Side-chain replacements in a nanobody against an Xre-like antitoxin domain

The target was an antitoxin Xre-like helix-turn-helix domain-containing protein from Alteromonadaceae, possibly just one domain of it. Its site comprised a loop near the N-terminus and two helical stretches.

Target sequence: MTRHDRTVEQPEQFDTAQVAKTSLKVFFNICDKWGLNTDEALRLMGEPSRDTFTKWKQGGATKLTQDQLARVSITLGVYKALRLLFPTTEQAHGWINKPSTHFGGKPAREYFCIGNLTNMLDLRKYLDSVIHSN

The starting binder was a 121-residue nanobody: QVQLVESGGGLVQAGGSLRLSCAASGYTDSFFVRGWFRQAPGKEREGVAAMFLGFDVTLYADSVKGRFTISRDKGKNTVYLQMDSLKPEDTATYYCAALVLEGFKLRFLQWGQGTQVTVSS

Backbone model:
């Protein structure tokens, strides 16, 4: 009698570390879709060692710091916002590379990929405001 | 609104195979996660496999790695769970779920009705 078990709590049945590793794989897929180079992706992740970064790309990440988790989450959030704003994947993937009046005629990619958390959060907030504007 | 319809459960002998299907109707976002969860009598519901749609990125519980494979058919908006080398301990009700990733936590949007899988020795 529990076919529609909406009362079951959020399952913590997937290990949190496994979810984090999987989200990091999604992060790298997003970087590829945006055409980011290695230096840009390193800056987004707070400039870990290149050995660490290489291991992450190979699926070898075991633990991320809270800062690194936040950076992955913000990046996924920016990608999600763009997919909501644009009707095609091509437009969504390309927007970060196009000149933006909000960023002084420069691509948001330049601002975002400076890699300080403030810039990353600013882009996330900007896109949220665009989604919710009239 | 997403509606999920599971199928493919049944009775099978140990060592056998089953393929579960989860057809979704309604909107699908590339950030949605489609997952399989199971609950055996007297046990808590546990995650089995999940797929991040749009990225073809998958996640498996350790207990099923190498035996179960999650896949999808984009044209039919359907996710599958291929279950090979089945063991009696795989006996459970299997549920499909639609989820989103928020802050490294999976948030449930919708559950299916469940389909029974029974593995006899």
């Amino acid at each position: 009698m529990t076919r529609h078990d909406r009362t079951v709590e959020q399952p913590e049945q997937f290990d949190t570390a496994q979810v984090a590793k999987t989200s990091l794989k999604v992060f790298f897929n997003i970087c590829d879709k945006w055409g980011l180079n290695t230096d840009e992706a390193l800056r987004l992740m707070g400039e870990p060692s290149r050995d660490t970064f290489t291991k992450w790309k190979q699926g070898g990440a075991t633990k991320l710091t809270q800062d690194q988790l936040a950076r992955v989450s913000i990046t996924l959030g920016v990608y999600k916002a763009l997919r909501l704003l644009f009707p095609t994947t091509e437009q969504a993937h390309g927007w970060i590379n196009k000149p933006s009046t909000h960023f002084g005629g420069k691509p948001a990619r330049e601002y975002f990929c400076i890699g300080n958390l403030t810039n990353m959060l600013d882009l996330r907030k900007y896109l949220d405001s665009v989604i919710h504007s009239n | 609104q997403v509606q999920l319809v599971e199928s493919g459960g049944g009775l099978v002998q140990a060592g056998g195979s089953l393929r579960l299907s989860c057809a979704a109707s309604g909107y699908t976002d590339s950030f949605f996660v489609r997952g399989w969860f199971r609950q055996a009598p007297g046990k808590e519901r546990e995650g089995v496999a999940a797929m991040f749609l749009g990225f073809d990125v998958t996640l498996y519980a350790d207990s099923v790695k190498g035996r179960f494979t999650i896949s999808r058919d984009k044209g039919k908006n359907t996710v599958y769970l291929q279950m090979d080398s089945l063991k009696p301990e795989d006996t459970a009700t299997y549920y499909c779920a639609a989820l989103v990733l928020e802050g490294f936590k999976l948030r449930f949007l919708q559950w299916g009705q469940g389909t029974q899988v029974t593995v006899s020795s």

Nothing here was measured, and every structure and outcome is a computed prediction. Residues are numbered sequentially along each chain, not by an antibody scheme. Each design made one replacement in the template, meaning the best binder so far, and was compared with it.

1. Phe52Tyr added a hydroxyl to a CDR2 ring that rested on target Thr22 and Val26. The replacement was predicted to be neutral and was not kept. Tyrosine retained the Val26 contact but not the one with Thr22.

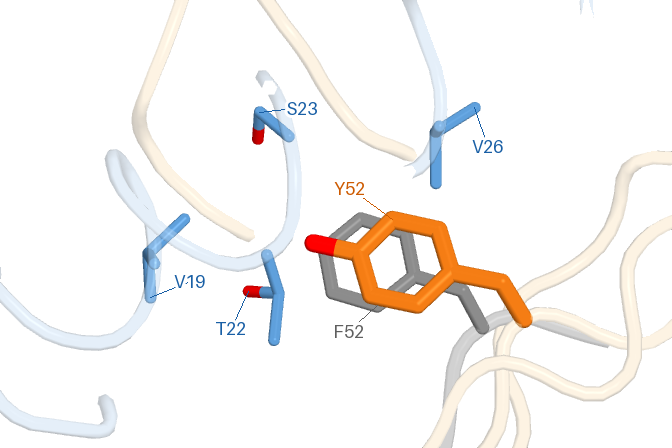
Phe52Tyr near target Thr22 and Val26, with the old side chain gray, the new one orange and target residues blue. Throughout, dashed lines are the polar contacts of just the one model drawn; the text counts only contacts that most of the models share.

2. Phe104Thr shrank a CDR3 residue lying against target Ala20, Ser23, Leu69, Val72 and Ser73. The design was level with the template by the score and was set aside. Threonine reached only Ala20 and Leu69, so the ring's broader coverage apparently contributed little.

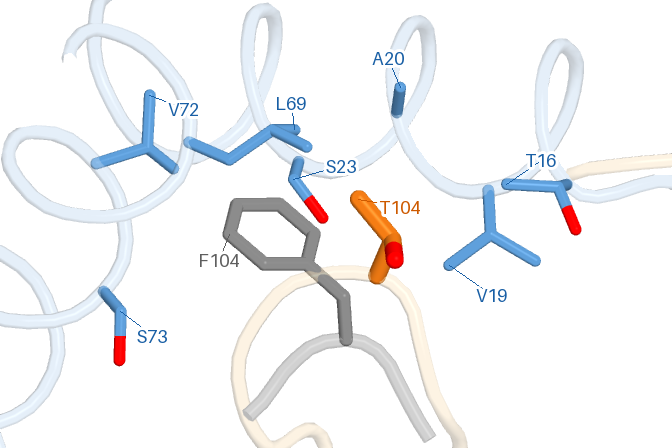
Phe104Thr with target Ala20, Ser23, Leu69, Val72 and Ser73.

3. Leu106Gly removed a CDR3 side chain that packed against target Phe14. This design was predicted to bind far worse, and no reliable binding arrangement emerged. Glycine probably left the aromatic ring uncovered and may also have loosened the loop.

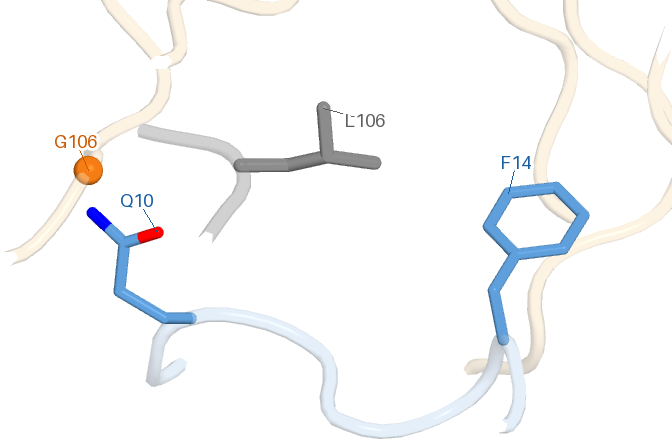
Leu106Gly laid onto the template's pose, with target Gln10 and Phe14.

4. Tyr27Trp enlarged a CDR1 residue that only grazed target Leu84. The predicted effect was neutral, and the template stayed. Tryptophan found no consistent partner, while binder Val57 lost contact with target Thr22.

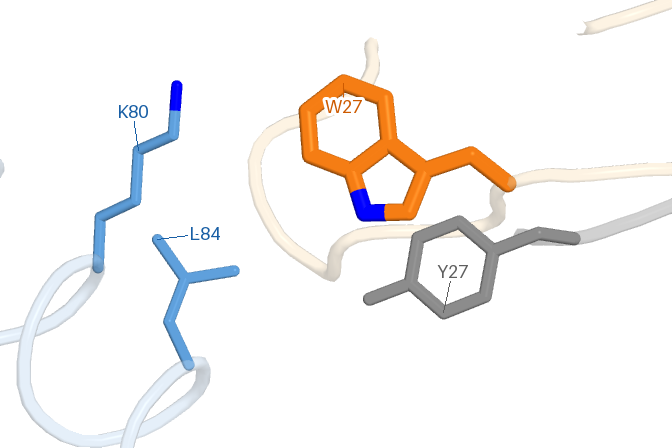
Tyr27Trp near target Lys80 and Leu84.

5. Lys105Gly removed a charged CDR3 side chain with no stable target contact. The design was superior by the score and became the template. Glycine just brushed target Leu69, but the binder shifted, bringing its framework Arg45 against target Pro11 and into a backbone hydrogen bond with Glu12. Binder Phe104 left target Ala20 and Ser23. Glycine's backbone freedom may have allowed this reseating.

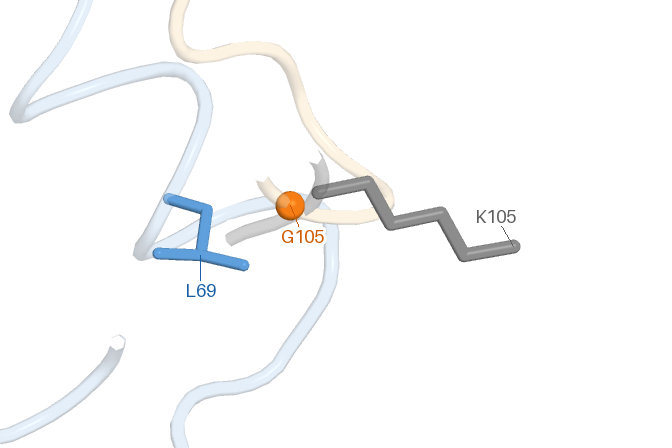
Lys105Gly near target Leu69, with the old binder laid onto the new pose.

6. Leu106Lys put a positive charge on a residue whose backbone now hydrogen-bonded to target Gln13. It was predicted to be strongly deleterious, and the model settled on no dependable pose. Together with the glycine result, this suggested a need for hydrophobic bulk near target Phe14.

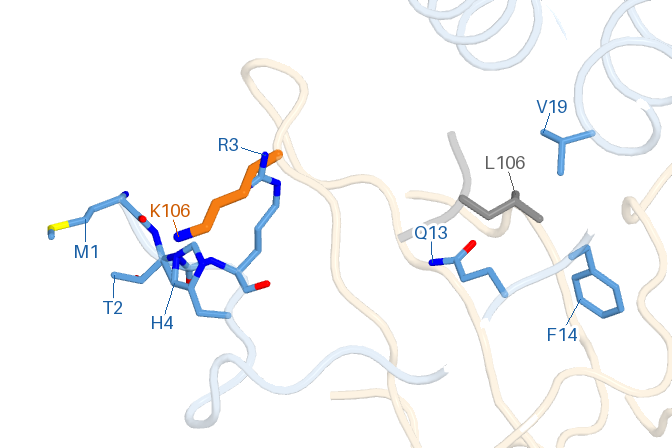
Leu106Lys laid onto the template's pose, with target Gln13, Phe14 and Val19.

7. Phe55Arg replaced a CDR2 ring nestled among target Val26, Asn29, Ile30, Leu76 and Tyr79. The design was far inferior by the score. Arginine hydrogen-bonded to Tyr79 but lost Val26, Asn29 and Leu76, and lay near the like-charged target Lys33. The binder shifted, undoing its Arg45 contacts. One hydrogen bond probably could not repay the lost packing and added repulsion.

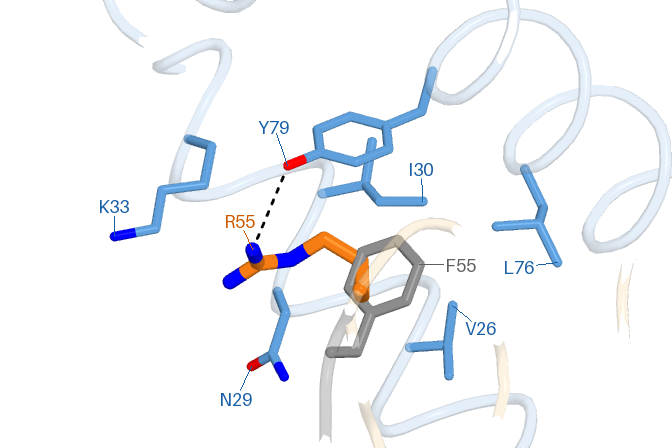
Phe55Arg with target Val26, Asn29, Ile30, Lys33, Leu76 and Tyr79.

8. Leu59Asp made an acid of a CDR2 residue that touched target Phe14, Gln18 and Thr22. Predicted binding was far worse. The binder took a different pose, in which aspartate formed a salt bridge with target Lys25 and kept none of leucine's partners. Burying a carboxylate beside Phe14 would cost its hydration, which may explain the move.

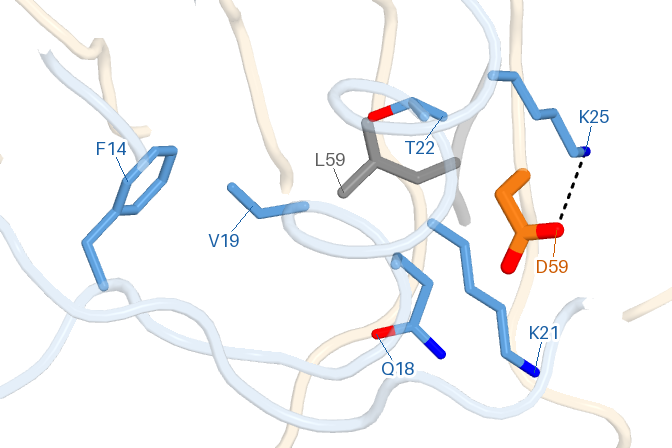
Leu59Asp with target Phe14, Gln18, Thr22 and Lys25.

9. Phe55Leu put a smaller hydrophobic residue into the patch formed by target Val26, Asn29, Ile30, Leu76 and Tyr79. The replacement was predicted to be deleterious. Leucine held Val26, Ile30 and Tyr79 and reached Lys33, but missed Asn29 and Leu76. Binder backbone hydrogen bonds to target Glu12 gave way to one with Gln13. Hydrophobicity alone seemed insufficient without the ring's breadth.

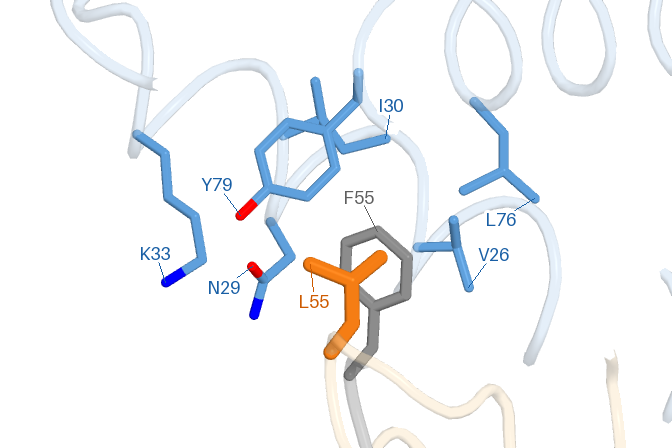
Phe55Leu with target Val26, Asn29, Ile30, Leu76 and Tyr79.

10. Phe52Tyr was tried on the Gly105 template, where the ring touched target Thr22, Val26 and Leu76. The design was predicted to bind better and became the template. Tyrosine kept the same partners, so its own contacts did not explain the gain. Elsewhere, packing on target Pro11 was lost, but binder Glu46 no longer sat close to target Glu12, possibly easing repulsion. Compared with design 1, this suggested that a replacement's value depends on its background.

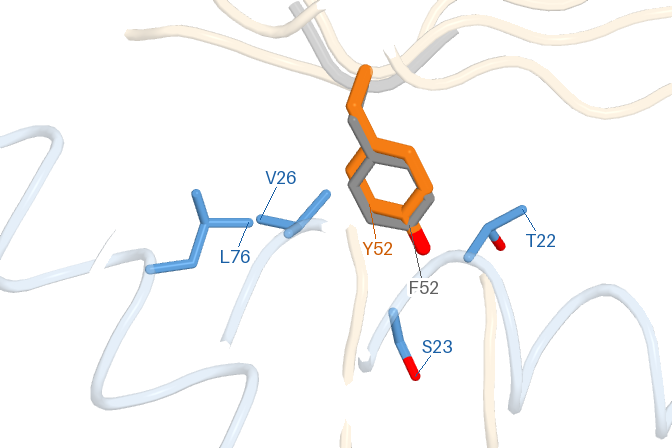
Phe52Tyr with target Thr22, Ser23, Val26 and Leu76.

11. Gly54Asp added an acid at a CDR2 position with no regular target partner. By the score, the design was inferior. Aspartate hydrogen-bonded to target Tyr79 and formed a salt bridge with Arg83, but the binder moved: its Tyr52, Leu59 and Leu101 lost target Leu76, Val19 and Val72, respectively. The polar gains apparently did not cover these hydrophobic losses.

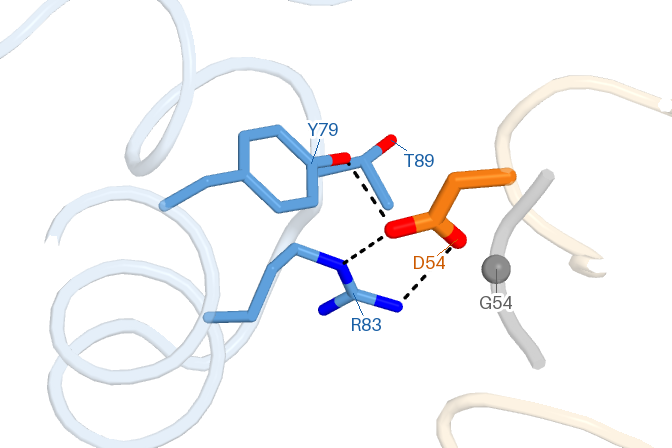
Gly54Asp with target Tyr79 and Arg83.

12. Glu102Thr shortened and neutralized a CDR3 residue that skimmed target Leu69 and Ser73. It was predicted to be beneficial and was carried forward. Threonine touched them just as lightly, but binder Arg107 gained packing on target Gln10 and a salt bridge with Glu12. Binder Gln110 reached target His4, while binder Phe37 left target Phe14. The benefit was probably indirect, through the way CDR3 settled.

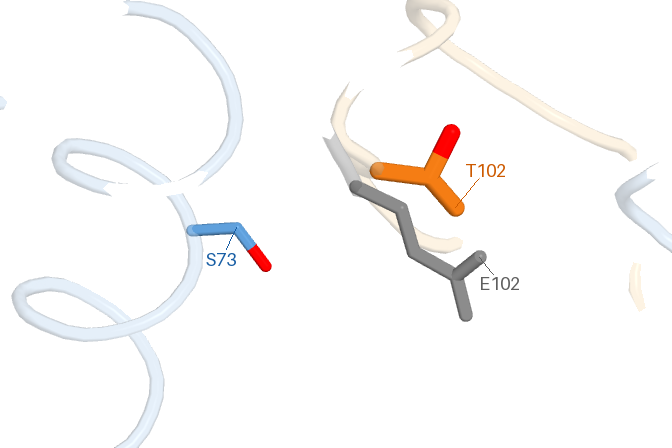
Glu102Thr beside target Ser73.

13. Asp56Gly removed a CDR2 carboxylate that made no lasting target contact. Binding was predicted to be about the same, and the template was retained. Glycine had no partner either, and the loss of contact between binder Gln110 and target His4 had no evident cost.

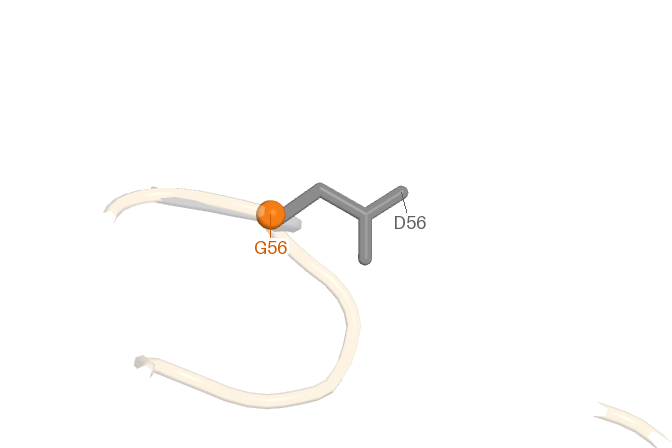
Asp56Gly, with no target residue close enough to be drawn.

14. Phe55Arg was tested in the current template, where the ring still met target Val26, Asn29, Ile30, Leu76 and Tyr79. The design was predicted to bind worse. Arginine hydrogen-bonded to Asn29 and Tyr79 but lacked Leu76 and approached positively charged target Lys33 and Arg83, and the pose shifted. Every replacement tried here lost Leu76, suggesting that phenylalanine's reach mattered.

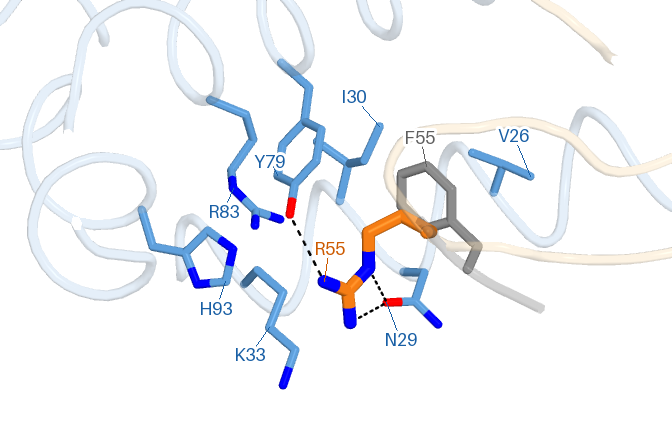
Phe55Arg with target Asn29, Lys33, Tyr79 and Arg83.

15. Leu106Phe enlarged a residue that lay against target Phe14 and hydrogen-bonded through its backbone to Glu12. The design was comparable by the score and was not adopted. Phenylalanine packed on Gln13 and Phe14, and the backbone bond moved to Gln13. In the shifted pose, binder Phe31 gained target Tyr79, Lys80 and Arg83, while binder Arg107 lost its salt bridge. Unlike glycine or lysine, another large hydrophobic residue evidently sufficed.

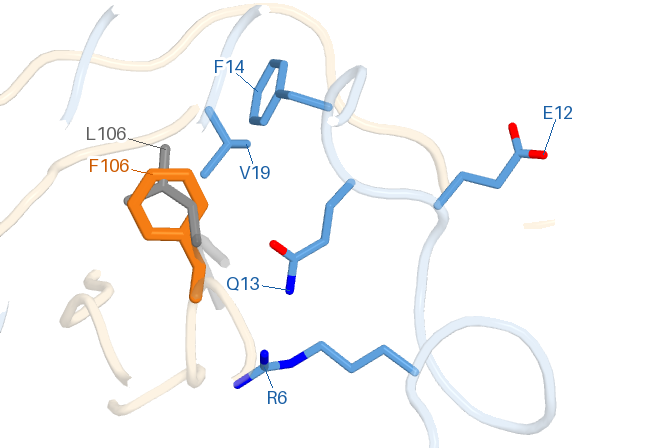
Leu106Phe with target Glu12, Gln13 and Phe14.

16. Phe104Arg introduced a charge where the ring now rested on target Val8 and Gln66. This was predicted to be neutral and was left out. Arginine formed a salt bridge with target Glu9, perhaps offset by the loss of that between binder Arg107 and target Glu12, and of packing on target Arg3 and His4.

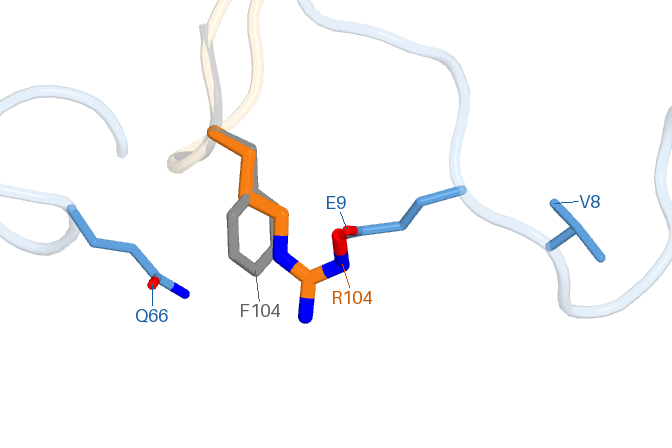
Phe104Arg with target Val8, Glu9 and Gln66.

17. Val57Ile added a carbon to a CDR2 residue touching target Thr22, Lys25 and Val26. The design was predicted to bind about equally well, and valine stayed. Isoleucine had the same partners, so the extra bulk seemingly found nothing more to cover.

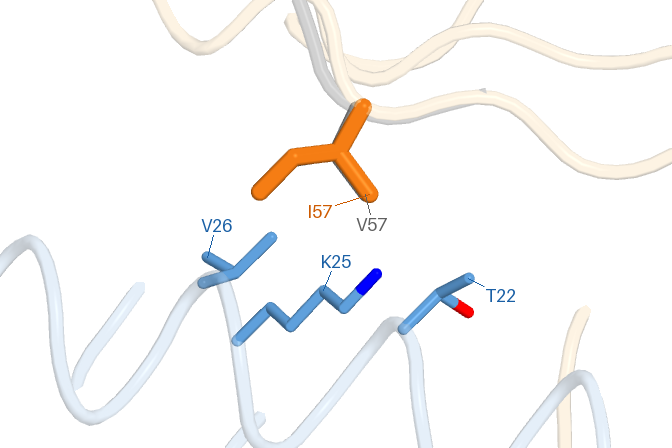
Val57Ile with target Thr22, Lys25 and Val26.

The best binder overall was design 12, carrying Phe52Tyr/Glu102Thr/Lys105Gly. It was predicted to bind far better than the start, and its interface was modelled with confidence.

Final sequence: QVQLVESGGGLVQAGGSLRLSCAASGYTDSFFVRGWFRQAPGKEREGVAAMYLGFDVTLYADSVKGRFTISRDKGKNTVYLQMDSLKPEDTATYYCAALVLTGFGLRFLQWGQGTQVTVSS

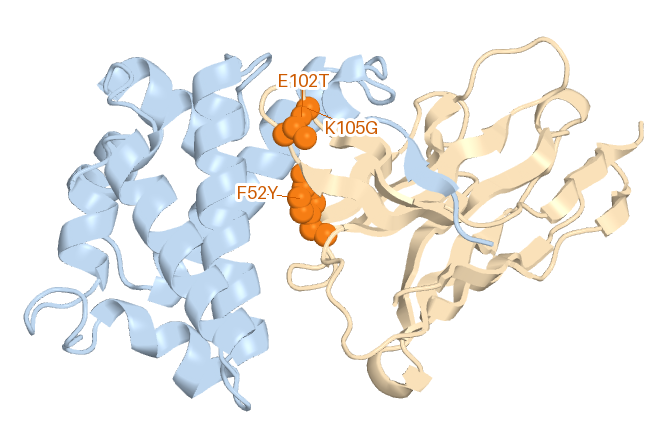
The final complex, with the target pale blue, the binder pale orange and side chains differing from the start as orange spheres.

The predictions favored hydrophobic cover on two parts of this target. Around target Phe14, they favored leucine at binder position 59 and leucine or phenylalanine at 106. On the helical patch of target Val26, Ile30, Leu76 and Tyr79, they favored phenylalanine at binder position 55, supported by tyrosine at 52 and valine or isoleucine at 57.

In CDR3, small uncharged residues were preferred where direct contact was slight: threonine at 102 and glycine at 105. With these in place, binder Arg107 paired with target Glu12 and the framework lay along the target's N-terminus, although those contacts were not tested directly. Binder positions 27, 56 and 104 tolerated the replacements tried.

The predictions argued against shrinking binder residues 55 or 106, and against the charges tried at 54, 55, 59 and 106. New salt bridges and hydrogen bonds brought no predicted advantage when the replacement that made them gave up hydrophobic packing.